The target is a VOC family protein from Alphaproteobacteria.

Target sequence: METAPMSRQLPKGVIRPAKLAHFAATVRNFDSAVDWYQKVLGADIGFRNDALCFLSFDEEHHRVALLNVDQKDYPLPVKLEPGINHIAFTYHDLGELLATYVRLKKEGILPAWTTNHGPTTSFYYDGPGTRIELQVDNFATLEELAEWFASGAFAQNPIGVDFDADELVRLYEAGVPEAELKRQGSAARKAAA

Starting minibinder: MKELVDFFRPILREMLRFEGFSEEWVKTGDKNLDGILKEAEERGLTSEEVVDLIFNLMFSMMR

Predicted complex (target, then binder):
């Protein structure tokens, strides 16, 4: 059988995200809030209607989503509080994301939820003031992403497939190809008996 | 819960059309919202959890 572990080291040091991917916020006084974000960020308003506004300020087309908590047409029982829904940060690759997980774990900071959504492998941390999503993109091209959606996989499981983060690290260090690790089902959490 | 998902359905359609996506992609969005509704009913998701899933869908489809 195997006699020596295959070896792939996680990146060393404090790895930072490649980018802030986006954040989503629920806001009161929607028109004023949109105006404020537009002015403060120098942002372009993309899609906007009475319920939702997307803003961008760089090559990414959608950096900020604002949801109007005062929308009168929300069907009951919708209860939205103003605040930051979440902030997402993307790493360059899975190794950087896993190295970050390992470092934070040593500091006693654990994710609340680890899941493969399909498009991303995501670690959620319940931070002060909001939920932080640390992620990597699972598809290299928009064509691959479109094919995945066309398969119906999202429609059958729009939440994701939860994974065991420690097992994912172990498989990474054992040299399992990153593309395989980014596939839904890799290191899937085992159901209780 | 159907009412909440159906509230976002025309919003997602309008958003994708505004961004210039194909009608096939718009239909994919509808199918994905149907999936969110199914999971919301099966698992008893809260309105906040459903909105979270809808945001995830929107960001994923508009890349």
């Amino acid at each position: 059988m195997e006699t020596a572990p295959m070896s792939r080291q996680l990146p060393k040091g404090v790895i930072r995200p490649a980018k802030l991917a986006h954040f989503a916020a629920t806001v009161r006084n929607f028109d004023s809030a949109v105006d404020w974000y537009q002015k403060v960020l120098g942002a372009d308003i993309g899609f906007r209607n009475d319920a939702l506004c997307f803003l961008s300020f760089d090559e990414e087309h959608h950096r900020v989503a604002l949801l109007n908590v005062d929308q009168k047409d929300y069907p009951l029982p919708v209860k939205l509080e103003p605040g930051i829904n979440h902030i997402a940060f993307t790493y360059h690759d899975l190794g950087e994301l896993l190295a970050t997980y390992v470092r934070l774990k040593k500091e006693g900071i654990l994710p609340a939820w680890t899941t493969n959504h399909g498009p991303t492998t995501s670690f959620y941390y319940d931070g002060p003031g909001t939920r932080i999503e640390l992620q990597v993109d699972n598809f290299a091209t928009l064509e691959e992403l479109a094919e995945w959606f066309a398969s119906g996989a999202f429609a059958q499981n729009p939440i994701g497939v939860d994974f065991d983060a420690d097992e994912l690290v172990r498989l990474y260090e054992a040299g399992v190809p990153e593309a395989e690790l980014k596939r839904q089902g890799s290191a899937a959490r085992k159901a209780a008996a | 819960m159907k009412e909440l998902v159906d509230f976002f359905r025309p919003i997602l359609r309008e958003m994708l059309r505004f961004e210039g996506f194909s009608e096939e992609w718009v239909k994919t969005g509808d199918k994905n919202l149907d999936g969110i509704l199914k999971e919301a009913e099966e698992r008893g998701l809260t309105s906040e959890e459903v909105v979270d899933l809808i945001f995830n869908l929107m960001f994923s489809m508009m890349r």

All structures and binding effects described here were computed, and none was measured.

## Variant 1: positions 4, 15 and 52

Changing L to M at position 4, M to F at 15 and D to G at 52 gave a poorer predicted binder than the starting design, which remained the reference. Binder L4 had touched target V78, M15 had lain against target F47 and F54, and D52 had hydrogen-bonded to target N85. The variant could not be placed reliably, but glycine cannot make that side-chain bond and tends to loosen helices.

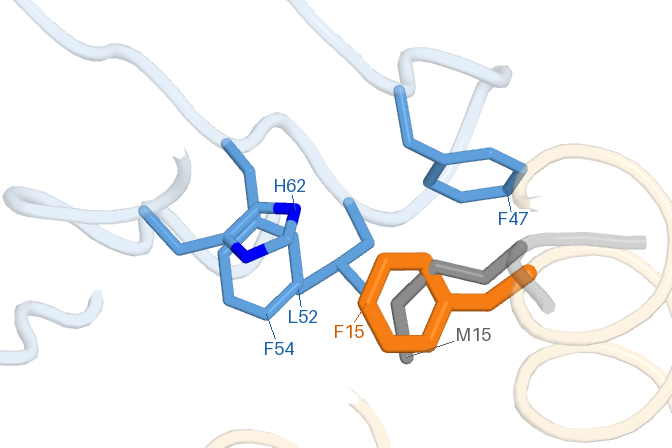
M to F at position 15 near target F47, F54 and H62, with the old side chain gray, the new one orange and target residues blue. Only one of the repeated predictions is pictured each time, with dashes for its possible hydrogen bonds; the description keeps to bonds found in a majority of the models.

## Variant 2: positions 7, 43 and 53

F to E at position 7, R to K at 43 and L to K at 53 were predicted to impair binding severely. Binder F7 had rested against target Q71, Y74 and P75, while R43 and L53 met target I159. No dependable pose emerged; putting charges where F7 and L53 had covered nonpolar surface was plausibly costly.

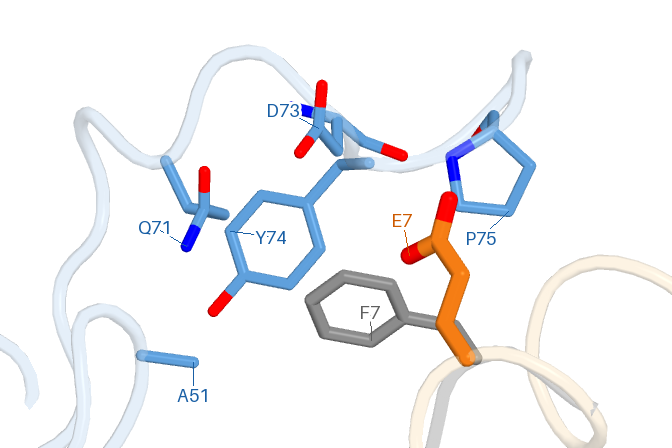
F to E at position 7, overlaid on the earlier pose, near target Q71, Y74 and P75.

## Variant 3: positions 55, 56 and 59

F to Y at position 55, N to Q at 56 and F to W at 59 made a poorer predicted binder. Binder F55 had contacted target A24, A65, L67 and N85, and F59 had met target H22, F54, H62 and A65; N56 was barely involved. The new pose was uncertain, but these largely strand-lined sites may lack room for bigger rings.

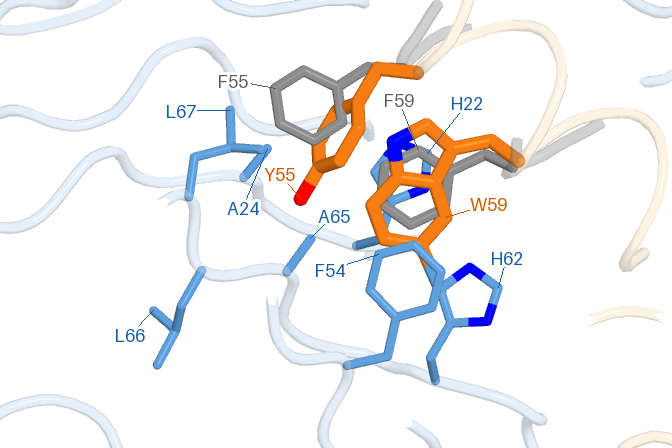
F to Y at position 55 and F to W at 59, near target H22, A24, F54 and A65.

## Variant 4: position 25

W to Y at position 25 was predicted to improve binding, and this variant became the reference. The tryptophan, on the second helix, had touched target A146 and F149. Tyrosine kept only A146, while binder R63 gained contact with target D137. The smaller ring may have let the binder settle differently, though the contacts do not clearly explain the gain.

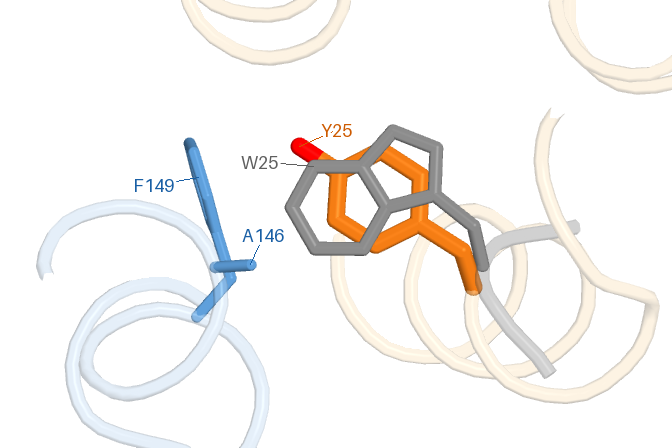
W to Y at position 25, beside target A146 and F149.

## Variant 5: positions 39, 51 and 56

E to K at position 39, V to I at 51 and N to L at 56 yielded a better predicted binder, and all were carried forward. Binder K39 met target P158 and I159, as glutamate had. On the third helix, light touches became real packing: I51 against target L80, and L56 against target H117 and F154. Added nonpolar contact probably helped, although no mutation was tested alone.

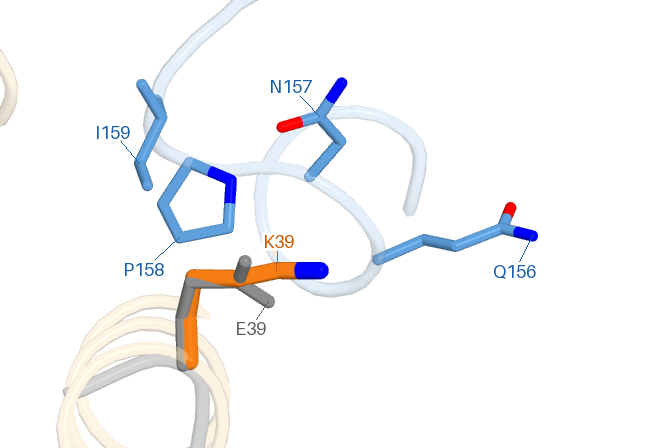
E to K at position 39, near target P158 and I159.

## Variant 6: positions 3, 7 and 55

With E to L at position 3, F to R at 7 and F to H at 55, the variant was a much poorer predicted binder. Binder E3 had touched target P77, F7 had nestled between target A51 and the loop from Y74 to P77, and F55 had met target A24, L67 and N85. The pose was unreliable, but both phenylalanine sites probably prefer less polar occupants.

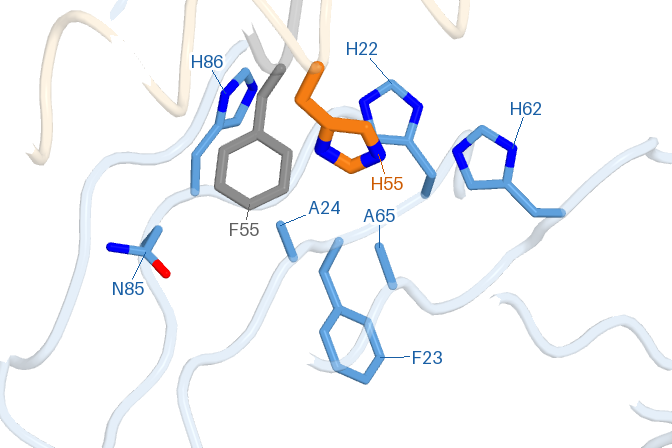
F to H at position 55, near target A24, A65 and N85.

## Variant 7: positions 36 and 57

I to A at position 36 and L to M at 57 were predicted to impair binding sharply. Binder I36 and L57 had shared target F154, with I36 also reaching P158 and L57 reaching F149. There was no trustworthy pose to inspect. A short alanine and a flexible methionine may have covered this aromatic patch less well.

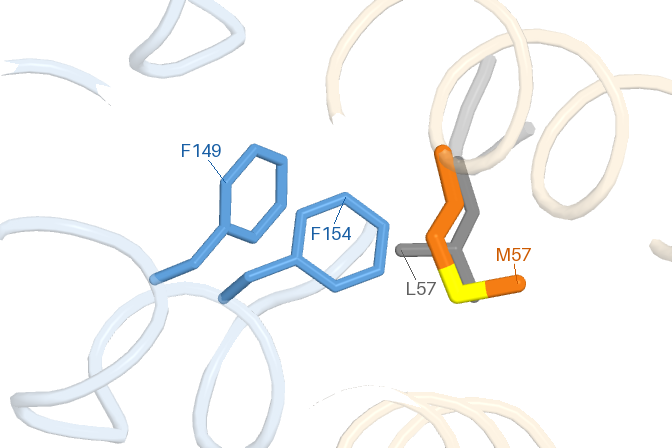
L to M at position 57, beside target F149 and F154.

## Variant 8: positions 8 and 18

Swapping F to Y at both positions 8 and 18 produced a poorer predicted binder. Binder Y8 hydrogen-bonded to target Y74 but gave up the phenylalanine's packing against L67 and L76. Binder Y18 only grazed target I45 and G46, where F18 had lain against G46 and F47. The new bond apparently did not repay the lost packing.

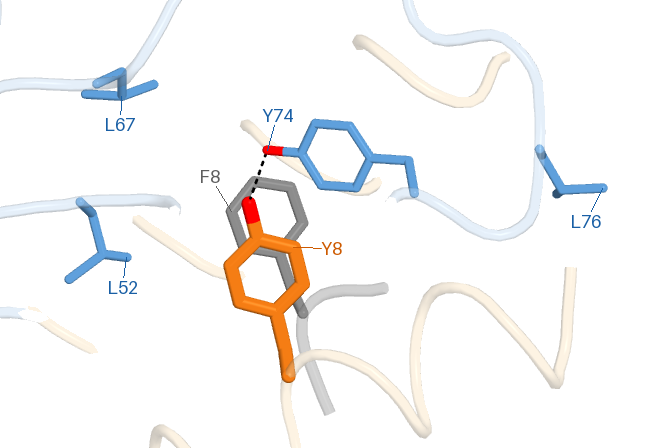
F to Y at position 8, near target L67, Y74 and L76.

## Variant 9: positions 7, 11 and 45

F to I at position 7, I to F at 11 and L to W at 45 were predicted to impair binding greatly. Binder F7 had lined the target loop around P75, I11 had touched target L52, and L45 had met target I159. The variant could not be positioned with confidence. All the replacements were hydrophobic, which suggests that shape mattered too.

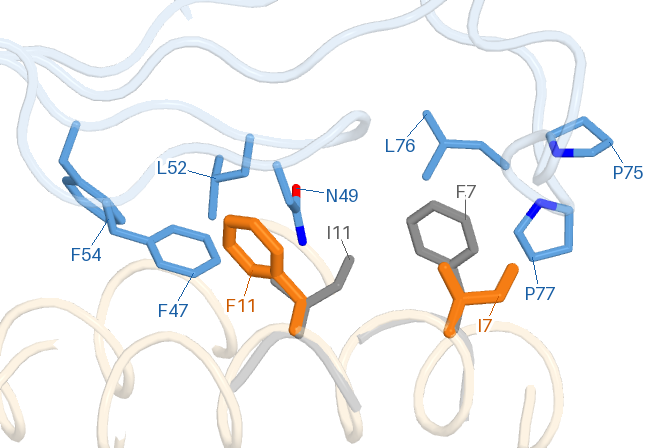
F to I at position 7 and I to F at 11, overlaid on the earlier pose, near target L52, P75 and P77.

## Variant 10: positions 19 and 35

A far poorer predicted binder came from E to G at position 19 and G to A at 35. Binder A35 gained packing against target A155 and P158, but position 19 lost its hydrogen bond to target H62. Binder F18, L56 and M62 also lost contacts. Removing that bond and placing glycine in the first helix may have outweighed the extra methyl group.

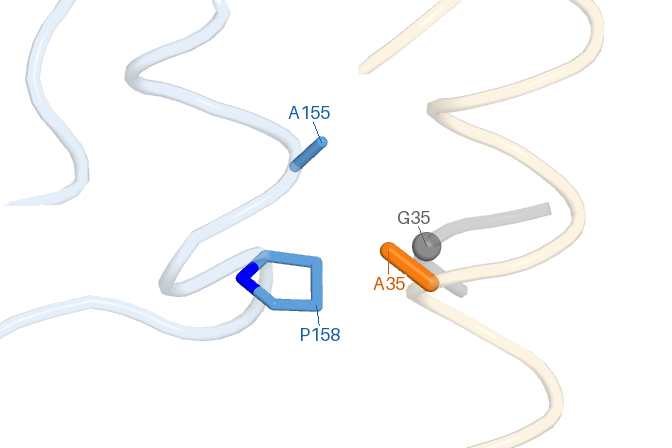
G to A at position 35, beside target A155 and P158.

## Variant 11: positions 31, 56 and 57

K to R at position 31, with L to I at both 56 and 57, was predicted to impair binding. Binder residue 31 stayed peripheral, and I56 kept leucine's partners, target H117 and F154. Binder I57 retained target F154 but lost F149. Isoleucine branches close to the backbone, which may have limited its reach and suited the helix less well.

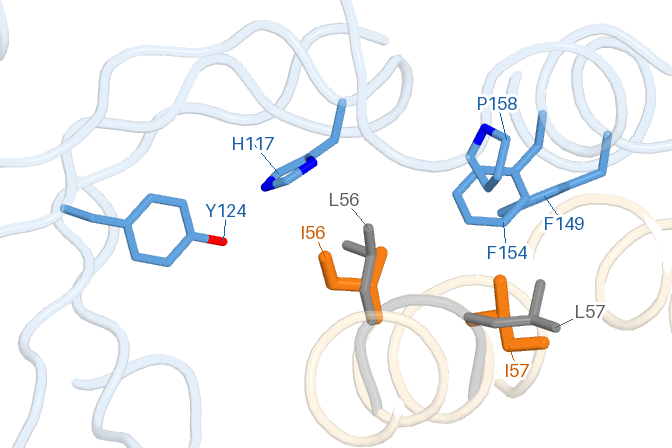
L to I at positions 56 and 57, near target H117, F149 and F154.

## Variant 12: positions 32 and 53

N to L at position 32 and L to A at 53 left a much poorer predicted binder. Binder N32 had touched target F154 and hydrogen-bonded to the backbone of A155, while L53 had covered target I159. With no reliable pose the cause stayed unclear, though leucine may have fitted badly at 32, or alanine left a gap at 53.

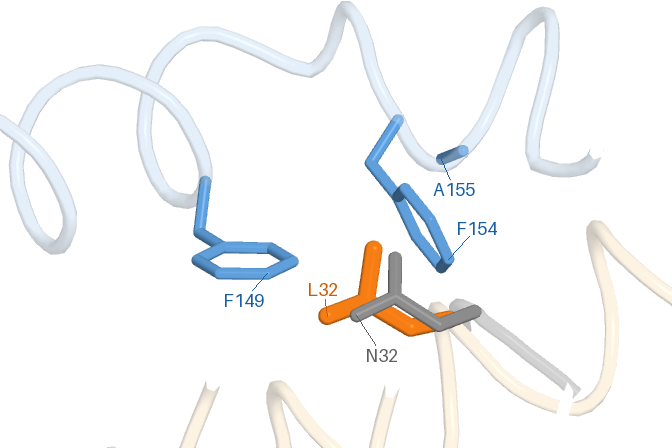
N to L at position 32, near target F149, F154 and A155.

## Variant 13: positions 14, 25 and 36

E to V at position 14, Y to W at 25 and I to L at 36 were predicted to impair binding substantially. Binder V14 kept target F47 but lost the hydrogen bond to N49. The restored W25 regained target F149, whereas L36 kept target P158 and lost F154. Binder E19 also lost its bond to target H62, and L56 slipped off target F154. Those losses plausibly added up.

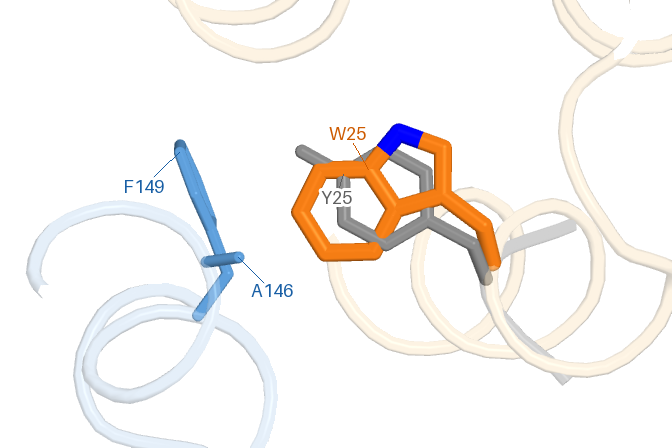
Y to W at position 25, beside target A146 and F149.

## Variant 14: positions 15 and 31

M to A at position 15 and K to Q at 31 gave a better predicted binder, which became the reference. Binder A15 kept target F47 but no longer reached F54, and Q31, like the lysine, only brushed target A155. Binder M62 lost packing against target H62. These contacts do not explain the gain; alanine's strong helix preference is one possibility.

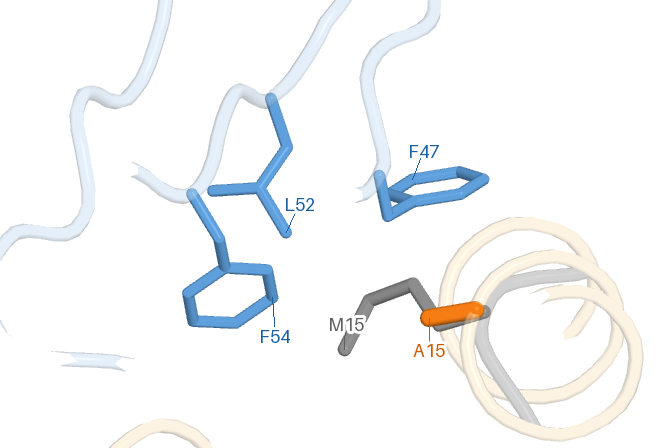
M to A at position 15, near target F47, L52 and F54.

## Variant 15: positions 32, 39 and 60

N to S at position 32, K to A at 39 and S to N at 60 were predicted to improve binding and were kept. Binder S32 retained target F154 without the bond to A155, suggesting that bond was dispensable. Binder A39 kept target P158 and released I159, which binder R43 picked up. Binder N60 met target P119 and F149, as serine had. The contacts did not single out a cause.

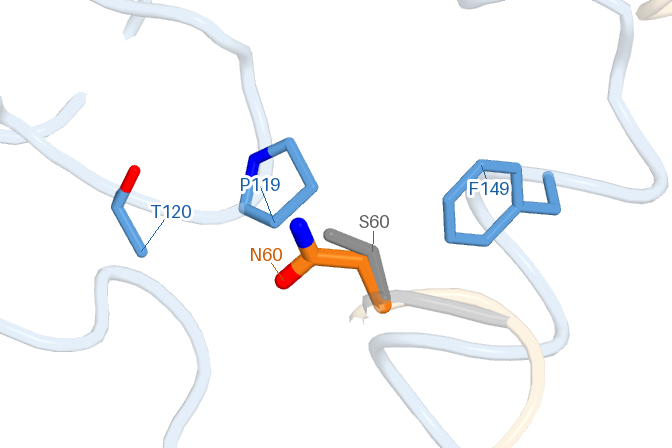
S to N at position 60, near target P119, T120 and F149.

## The resulting design

Variant 15 was best overall, a far better predicted binder than the start, with a confidently modelled interface. It carried A15, Y25, Q31, S32, A39, I51, L56 and N60.

Final sequence: MKELVDFFRPILREALRFEGFSEEYVKTGDQSLDGILKAAEERGLTSEEVIDLIFLLMFNMMR

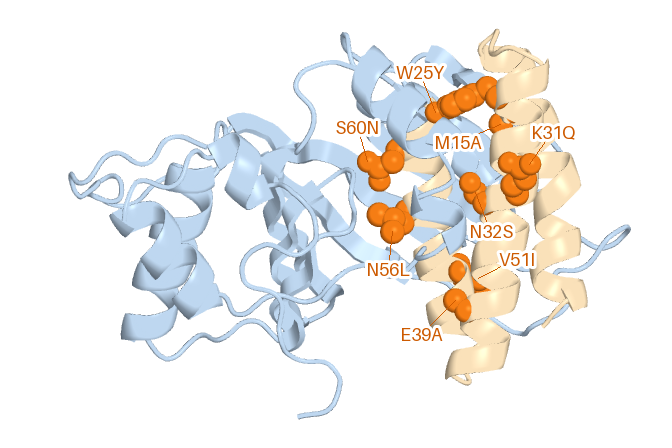
The final complex, with the target pale blue, the binder pale orange and side chains that differ from the start as orange spheres.

## What this target wants

The predictions favor a broad, closely fitted hydrophobic interface, though most evidence came from combined mutations. On the binder's first helix, they favor phenylalanine at 7 and 8 against the target loop around L76, isoleucine at 11 against target L52, and phenylalanine at 18 against target F47. On the third helix, F55 and F59 cover the target's strands, and I51 reaches target L80. Binder I36, L56 and L57 surround target F154, while L45 and L53 cover target I159.

The favored polar partners are binder E14 for target N49, E19 for target H62, D52 for target N85 and R131, and R63 for target E60 and D137, despite the like charge of nearby target K19. Tyrosine is preferred over tryptophan at 25, and small side chains are accommodated at 15, 32 and 39.

The predictions argue against charged or more polar replacements for the contacting phenylalanines, larger rings at 55 and 59, trimming I36 or L53, and glycine in place of hydrogen-bonding helix residues. Even swaps between leucine and isoleucine near target F154 call for caution.